# Designing a minibinder against an AAA+ ATPase domain-containing protein

The target is an AAA+ ATPase domain-containing protein from Hyphomicrobiales.

Target sequence: MINQTAAGTPVEILLITGPAGIGKSTLCWEMGAMLAEAGIAHVAIESDELDRVFPKPGAAELAPLAPGARDVSQLNLAALWGTYRALGHSRLIMSGVMMHVEFDKRWILAAIPGARITVVRLRAGDDSLLERLDRREIGAGRDVQIERSLRQARRLSSEVVDDFIVVDTDGRMPSELAREVLGTIDWARSDA

Starting binder sequence: SLSDSLAELDGGIKVDLSNLDSDDEKIIKAVLDSAGKIVDKPEEFGKDIKAIYLNDVERLSKNYVQIKFIVKTEDGDLWPVYAYVKIN

Structure prediction before any mutation:
Amino acid sequence: MINQTAAGTPVEILLITGPAGIGKSTLCWEMGAMLAEAGIAHVAIESDELDRVFPKPGAAELAPLAPGARDVSQLNLAALWGTYRALGHSRLIMSGVMMHVEFDKRWILAAIPGARITVVRLRAGDDSLLERLDRREIGAGRDVQIERSLRQARRLSSEVVDDFIVVDTDGRMPSELAREVLGTIDWARSDA
Amino acid sequence: SLSDSLAELDGGIKVDLSNLDSDDEKIIKAVLDSAGKIVDKPEEFGKDIKAIYLNDVERLSKNYVQIKFIVKTEDGDLWPVYAYVKIN
Repeated sequence: MINQTAAGTPVEILLITGPAGIGKSTLCWEMGAMLAEAGIAHVAIESDELDRVFPKPGAAELAPLAPGARDVSQLNLAALWGTYRALGHSRLIMSGVMMHVEFDKRWILAAIPGARITVVRLRAGDDSLLERLDRREIGAGRDVQIERSLRQARRLSSEVVDDFIVVDTDGRMPSELAREVLGTIDWARSDA
Repeated sequence: SLSDSLAELDGGIKVDLSNLDSDDEKIIKAVLDSAGKIVDKPEEFGKDIKAIYLNDVERLSKNYVQIKFIVKTEDGDLWPVYAYVKIN
């Protein structure tokens, strides 16, 4: 039984993207809860945890660890996934702002070769995003962080997204959003 | 596109500043100076640099910012690059 090499079971990645403060973590938690209730095996990884280090290493620091490596997020994702893949997993929920999706897809696929990535882009109106950010941001620098997140939202909204699933979040409960996103993929069908 | 928020450095390399929305002259200078330093050290990539994209600017303290760039080389490859800059 060489399930750890799982060459016949393609890895599927559901990539939840959008500006900071839009509710990516809450959505991922709701989707995970629904999958767990249905008995569907999955892994959830927030991309910010893959490079929460200071100073962030560049290619020179990474080269002794892996020839040609240039991104600590890639190395950490490969290591984490290696463990979960050996345990038989094939479904990954991953979250991050993903301001440059071409770049983000490349390091993700370098870490998990052959994976099929479904990109979900969360959107919110400026007022809704501001309200969510007001609850989150406290202290000095609050206005800078809110303005940064609003700029992220505007830039991401203007991006041409031919292959993305776009989900408008205004006025919707996290459980409703989770059902919509999970309804666009066949994870429940495959295991049920 | 690259047109509305681009700056040009020596050699015609384009810097996409669409993620920079700051009136703070020190932050603007830090971003541009850091992009210039990337251009000055192409040996770190082993190939010529085609474009530099500003990905993020994060204030670490009163005096320091962390800047993340994505560098595109001539072959279309993409490299993350970080700069830590004192802004006083």

Every structure and outcome here is predicted, and none comes from a measurement.

## Variant 1

How do Y53P and Y84L affect the starting binder?

Result: Predicted affinity is much lower, so the starting design remains the incumbent, the best so far. In that design, Y53 rests against target H100, while Y84 lies on target F54 and P55 and hydrogen-bonds to the target's K56 backbone. The variant cannot be placed reliably. Proline may disrupt strand 2, and leucine lacks tyrosine's hydroxyl.

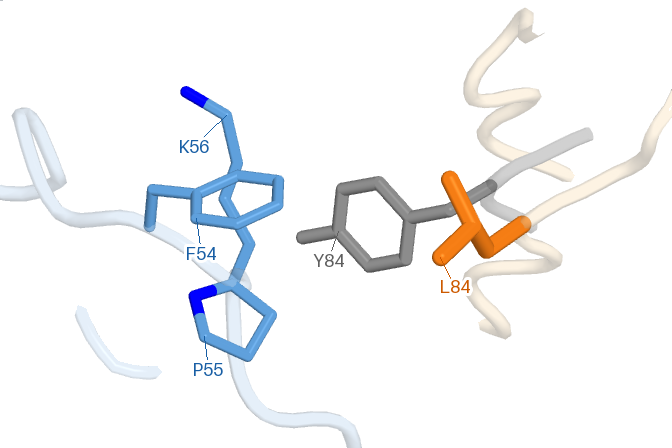
Y84L beside target F54, P55 and K56, with the old side chain gray, the new one orange and target residues blue. Throughout, dashed lines are the polar contacts of just the one model drawn; the text counts only contacts that most of the models share.

## Variant 2

What happens with I70L and P80D?

Result: This is a far poorer predicted binder, with no dependable binding position. The incumbent's I70 touches target H100 and F103, and its P80 meets target R70, D71 and F103. Aspartate could be repelled by target D71, though reshaping position 70 may also matter.

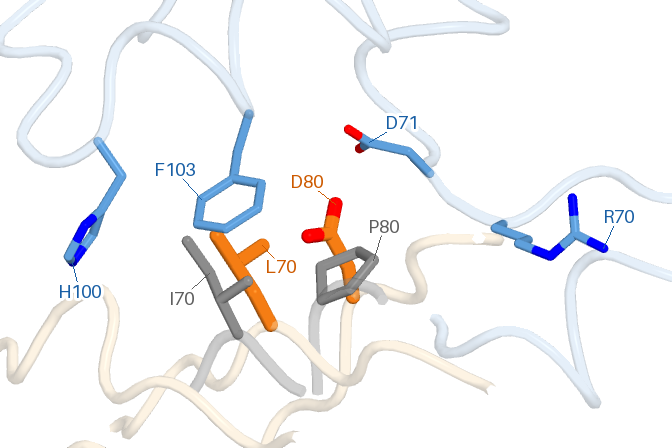
P80D and I70L with target R70, D71, H100 and F103.

## Variant 3

What do G36K and Y82W do?

Result: Predicted affinity is higher, and this variant becomes the incumbent. Position 36 makes no lasting target contact, and either ring at 82 lies against target K56. Elsewhere, binder N19 gains contact with target R155, and binder D21 forms a salt bridge with target R154. Neither substitution can be credited alone.

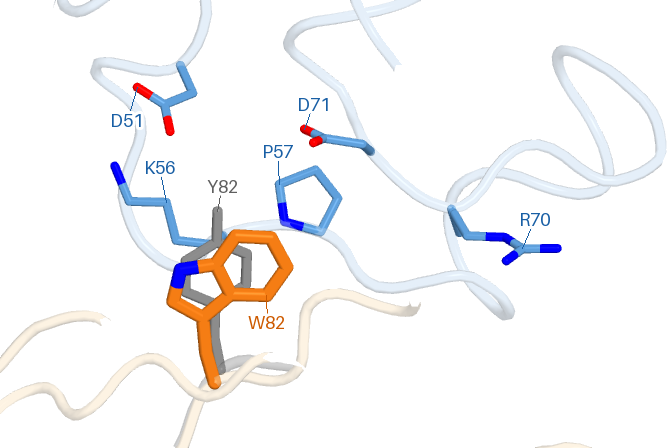
Y82W among target D51, K56, P57, R70 and D71.

## Variant 4

How does the binder fare with N55R and R59M?

Result: Predicted affinity falls sharply. The incumbent's N55 hydrogen-bonds to target H100, and its R59 leans on target V144. The variant's placement is uncertain, but a long, positive arginine may fit poorly where asparagine sat.

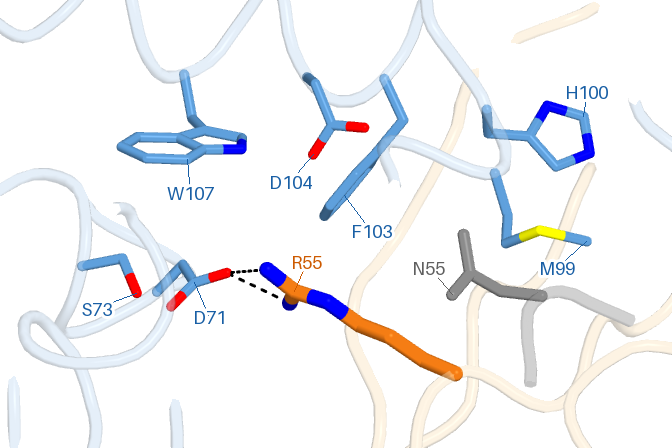
N55R near target M99, H100, F103 and D104.

## Variant 5

What follows from K47G and Y64K?

Result: The pair gives a better predicted binder and is carried forward. Loop position 47 has no stable target contact before or after. K64, on strand 3, only grazes target F54, and binder D21 stops packing against target R151. These contacts do not explain the gain.

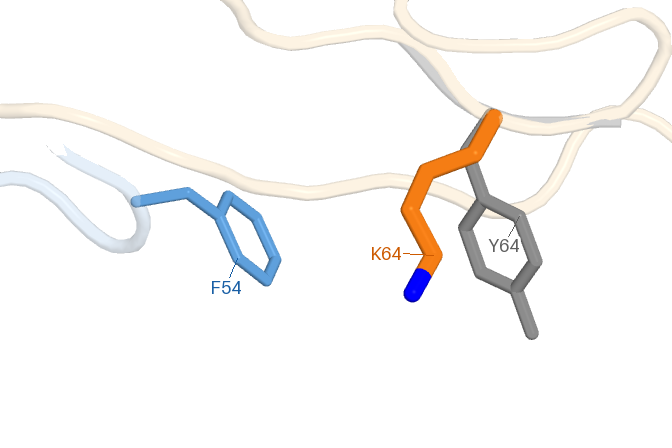
Y64K beside target F54.

## Variant 6

What is the effect of L60P and D77G?

Result: Predicted affinity is lower. Proline preserves position 60's contact with target F54, but glycine gives up D77's salt bridges to target R70 and R106. Binder L78 also loses its backbone hydrogen bond to target R70. New salt bridges to target R148 and R151 apparently fail to compensate, and either substitution could loosen its strand.

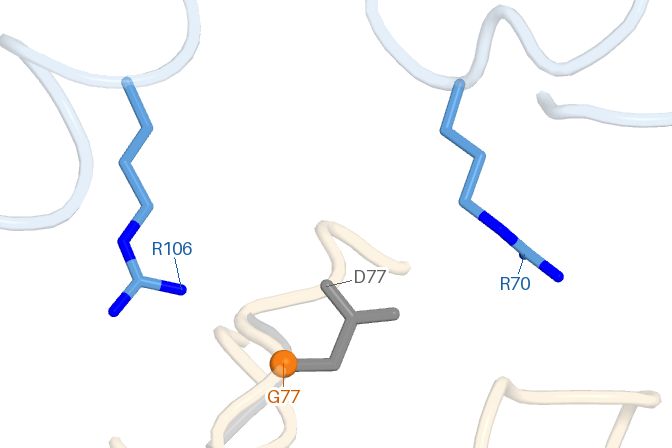
D77G with target R70 and R106.

## Variant 7

How do Y53P and N55K perform together?

Result: They make a much poorer predicted binder, whose position on the target is unresolved. The incumbent's Y53 sits against target H100, while its N55 only brushes target M99 and H100. As in variant 1, proline may distort strand 2, since it cannot donate a backbone hydrogen bond.

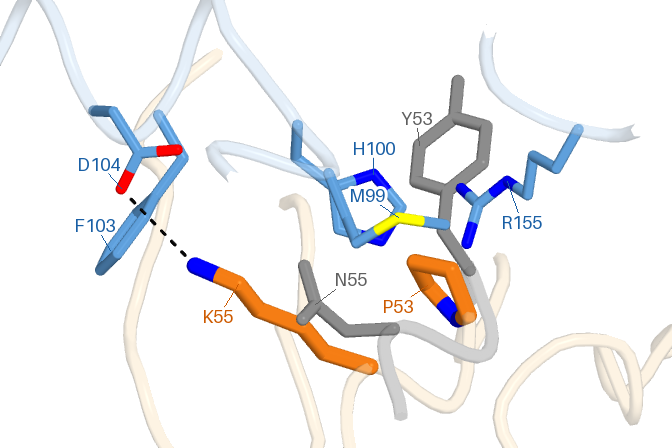
N55K and Y53P near target M99, H100 and F103.

## Variant 8

What changes with P80L and Y84H?

Result: Predicted affinity is far lower, and no trustworthy complex emerges. On the incumbent's strand 4, P80 fits against target R70 and F103, and Y84 spans target F54 to K56. Leucine may crowd the first site, while the shorter histidine may miss tyrosine's hydrogen bond.

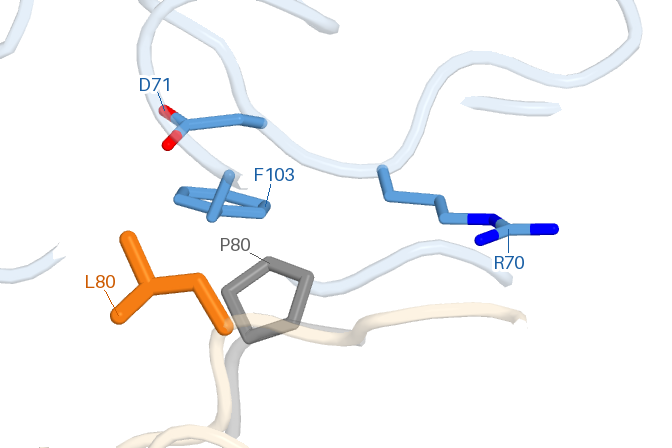
P80L, overlaid on the earlier design's pose, with target R70, D71 and F103.

## Variant 9

What comes of E58L and D77T?

Result: The variant is a far poorer predicted binder. The incumbent's E58 pairs with target R148, and its D77 with target R70 and R106. The new contacts are uncertain, but removing both acids plausibly costs attraction to this arginine-rich surface.

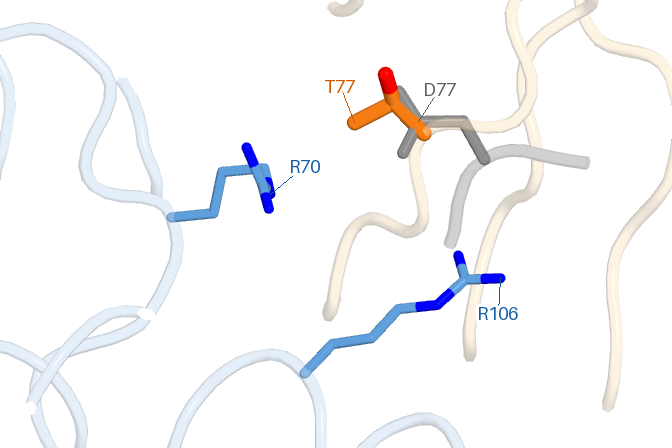
D77T beside target R70 and R106.

## Variant 10

How does the design respond to P80T and Y84F?

Result: Predicted affinity is much lower. T80 hydrogen-bonds with target R70 and D71 but loses proline's contact with target F103. F84 still meets target F54, yet loses target P55 and the hydrogen bond to the target's K56 backbone. The added polar contacts seem a poor trade for proline's packing and tyrosine's hydroxyl.

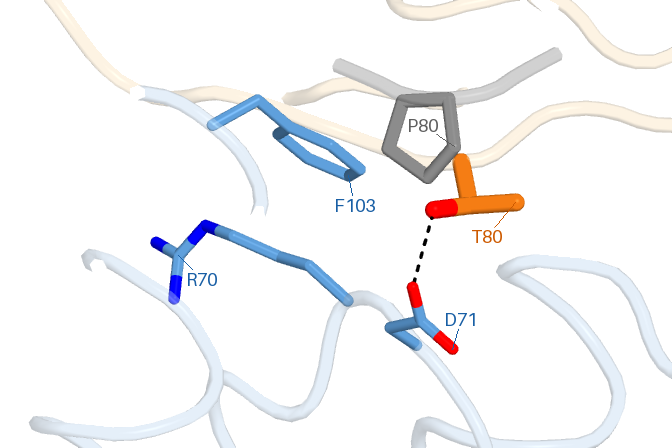
P80T with target R70, D71 and F103.

## Variant 11

What do E58K and W79D bring?

Result: Predicted affinity drops steeply, and the binder has no reliable placement. Lysine puts a positive charge where E58 paired with target R148, which may cause repulsion. Aspartate removes the broad W79 ring that lay against target R70, a surface its small side chain probably cannot replace.

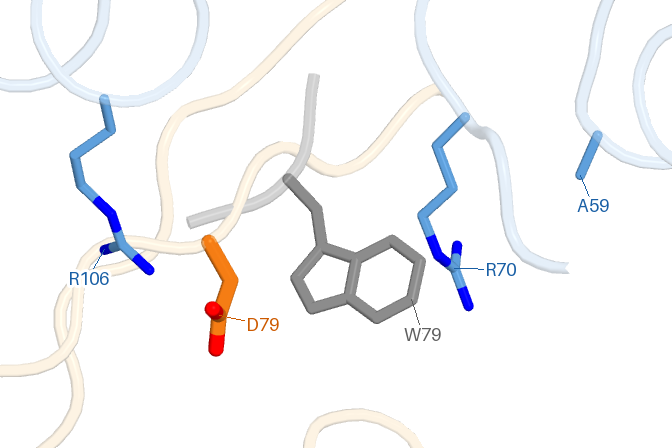
W79D near target A59, R70 and R106.

## Variant 12

What happens with S5E and N19L?

Result: This is a better predicted binder and the new incumbent. Position 5, in helix 1, has no persistent target contact. Loop residue 19 shifts from target M99 and R155 to target R151, which binder D21 also touches again. Leucine may suit the hydrocarbon stretch of that arginine, although E5 could contribute.

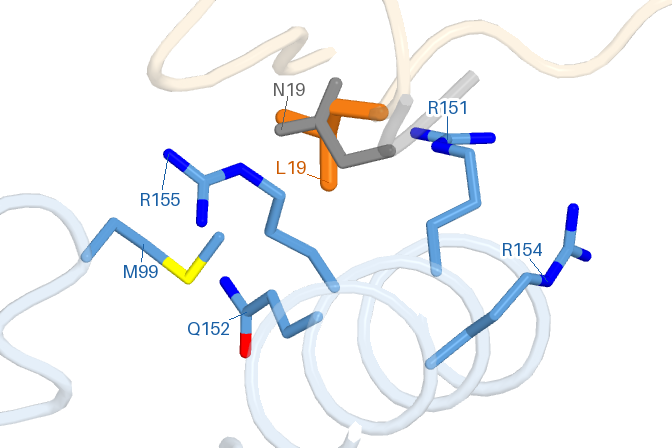
N19L among target M99, R151, Q152, R154 and R155.

## Variant 13

How do L78E and Y84R fare?

Result: Predicted affinity is far lower. L78 nestles among target H100, E102, F103 and R106. Glutamate gains a hydrogen bond to target H100 and a salt bridge to target R106, but packs less widely. R84 retains only target F54, and binder E58 loses target R148. Lost packing and the missing tyrosine hydrogen bond may outweigh the new bonds.

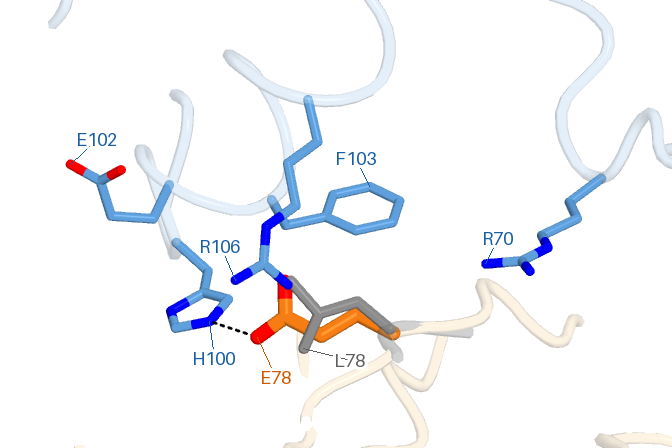
L78E with target R70, H100, E102, F103 and R106.

## Variant 14

What is the effect of L19N and E25P?

Result: The pair yields a poorer predicted binder. Residue 19 leaves target R151 for target M99, and binder E58 and R59 lose target R148 and V144. Position 25 has no regular target contact, but proline could disturb helix 2, so either substitution may be responsible.

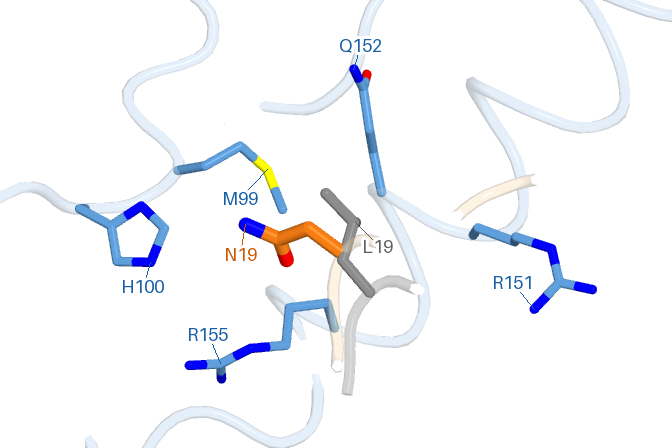
L19N near target M99, H100, R151 and R155.

## Variant 15

What follows from E43K and Q66E?

Result: Predicted affinity is about the same, and the incumbent stays. E66, on strand 3, adds a salt bridge to the existing contact with target K56, while loop residue 43 remains without a lasting contact. Binder E58 loses its salt bridge to target R148, and binder D21 its packing against target R151, perhaps offsetting the gain.

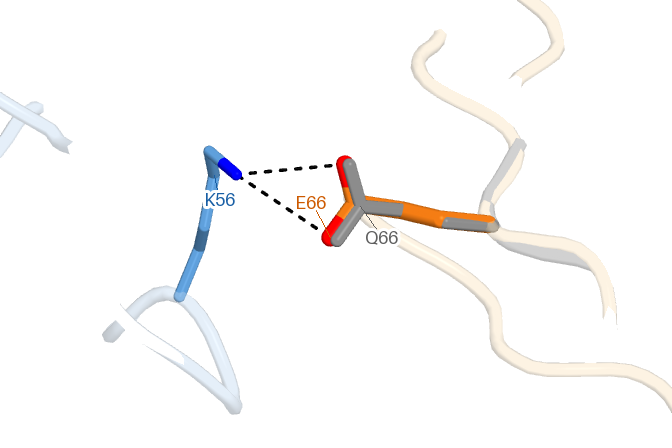
Q66E beside target K56.

## Variant 16

How does L19N perform alongside E43K?

Result: Predicted affinity is lower. Residue 19 trades target R151 for target R155, and binder L78 loses target H100. Because E43K makes no consistent contact and was part of a neutral pair in variant 15, losing leucine is the likelier cause.

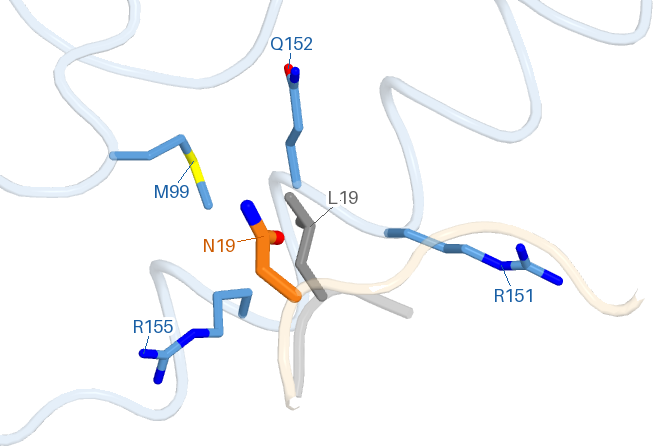
L19N with target M99, R151, Q152 and R155.

## Variant 17

What do Q66E and W82Y do together?

Result: Predicted affinity is essentially unchanged, and neither substitution is kept. E66 again forms a salt bridge with target K56 as binder E58 loses its own with target R148. Tyrosine at 82 rests on target K56 as tryptophan does, suggesting that either ring serves.

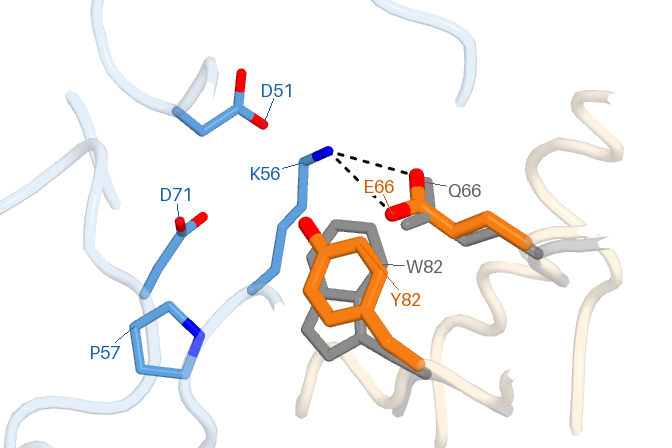
W82Y and Q66E among target D51, K56, P57 and D71.

## Variant 18

What comes of pairing L19N with W82Y?

Result: This is a poorer predicted binder. Y82 keeps contact with target K56, but N19 leaves target R151 and only skims target M99, H100 and R155. Binder N55 gains a hydrogen bond to target H100, while binder E58 and R59 lose target R148 and V144. Every return to asparagine lowers predicted affinity, which points to a role for L19, though it is never changed alone.

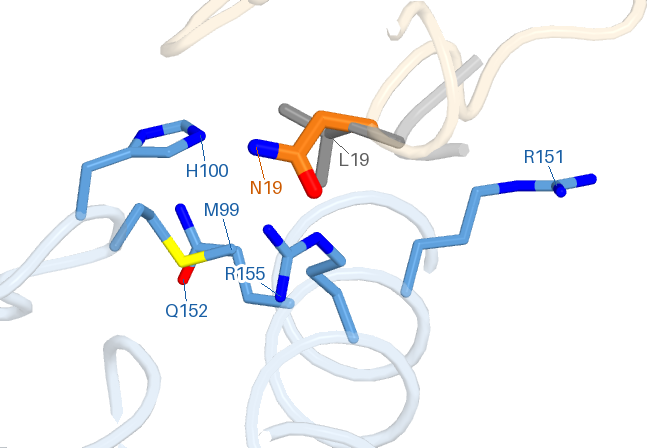
L19N beside target M99, H100, R151 and R155.

## The final design

The best design is variant 12, a far better predicted binder than the start, with a confidently modelled interface. It carries S5E, N19L, G36K, K47G, Y64K and Y82W.

Final sequence: SLSDELAELDGGIKVDLSLLDSDDEKIIKAVLDSAKKIVDKPEEFGGDIKAIYLNDVERLSKNKVQIKFIVKTEDGDLWPVWAYVKIN

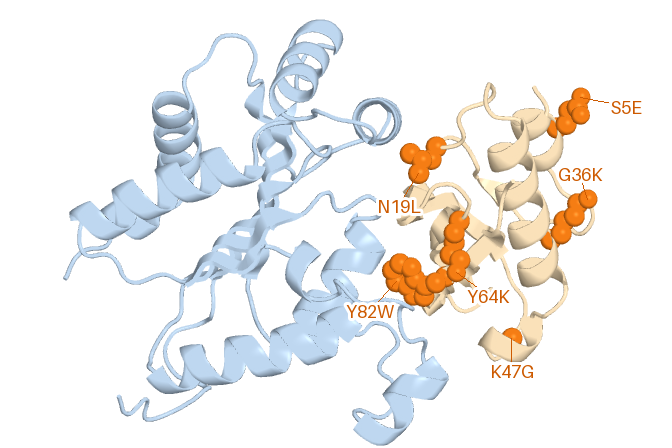
The final complex, with the target pale blue, the binder pale orange and side chains that differ from the start as orange spheres.

## What the target wants

Substitutions came in pairs, so these preferences are inferred. On strand 4, the predictions favor an acidic D77 and an aromatic W79 at target R70, nonpolar L78 and P80 against target F103, and tryptophan or tyrosine at 82 against target K56. They favor tyrosine at 84, covering target F54 and P55 and hydrogen-bonding to the target's K56 backbone.

Elsewhere, they favor leucine at 19 against target R151, an aromatic Y53 and a nonpolar I70 beside target H100, and acidic D56 and E58 near target R148. Position 66 accepts glutamine or glutamate.

The predictions argue against proline in strand 2, long positive side chains at 55, removing the acids at 58 and 77, and replacing L78, P80 or Y84, even for extra polar contacts.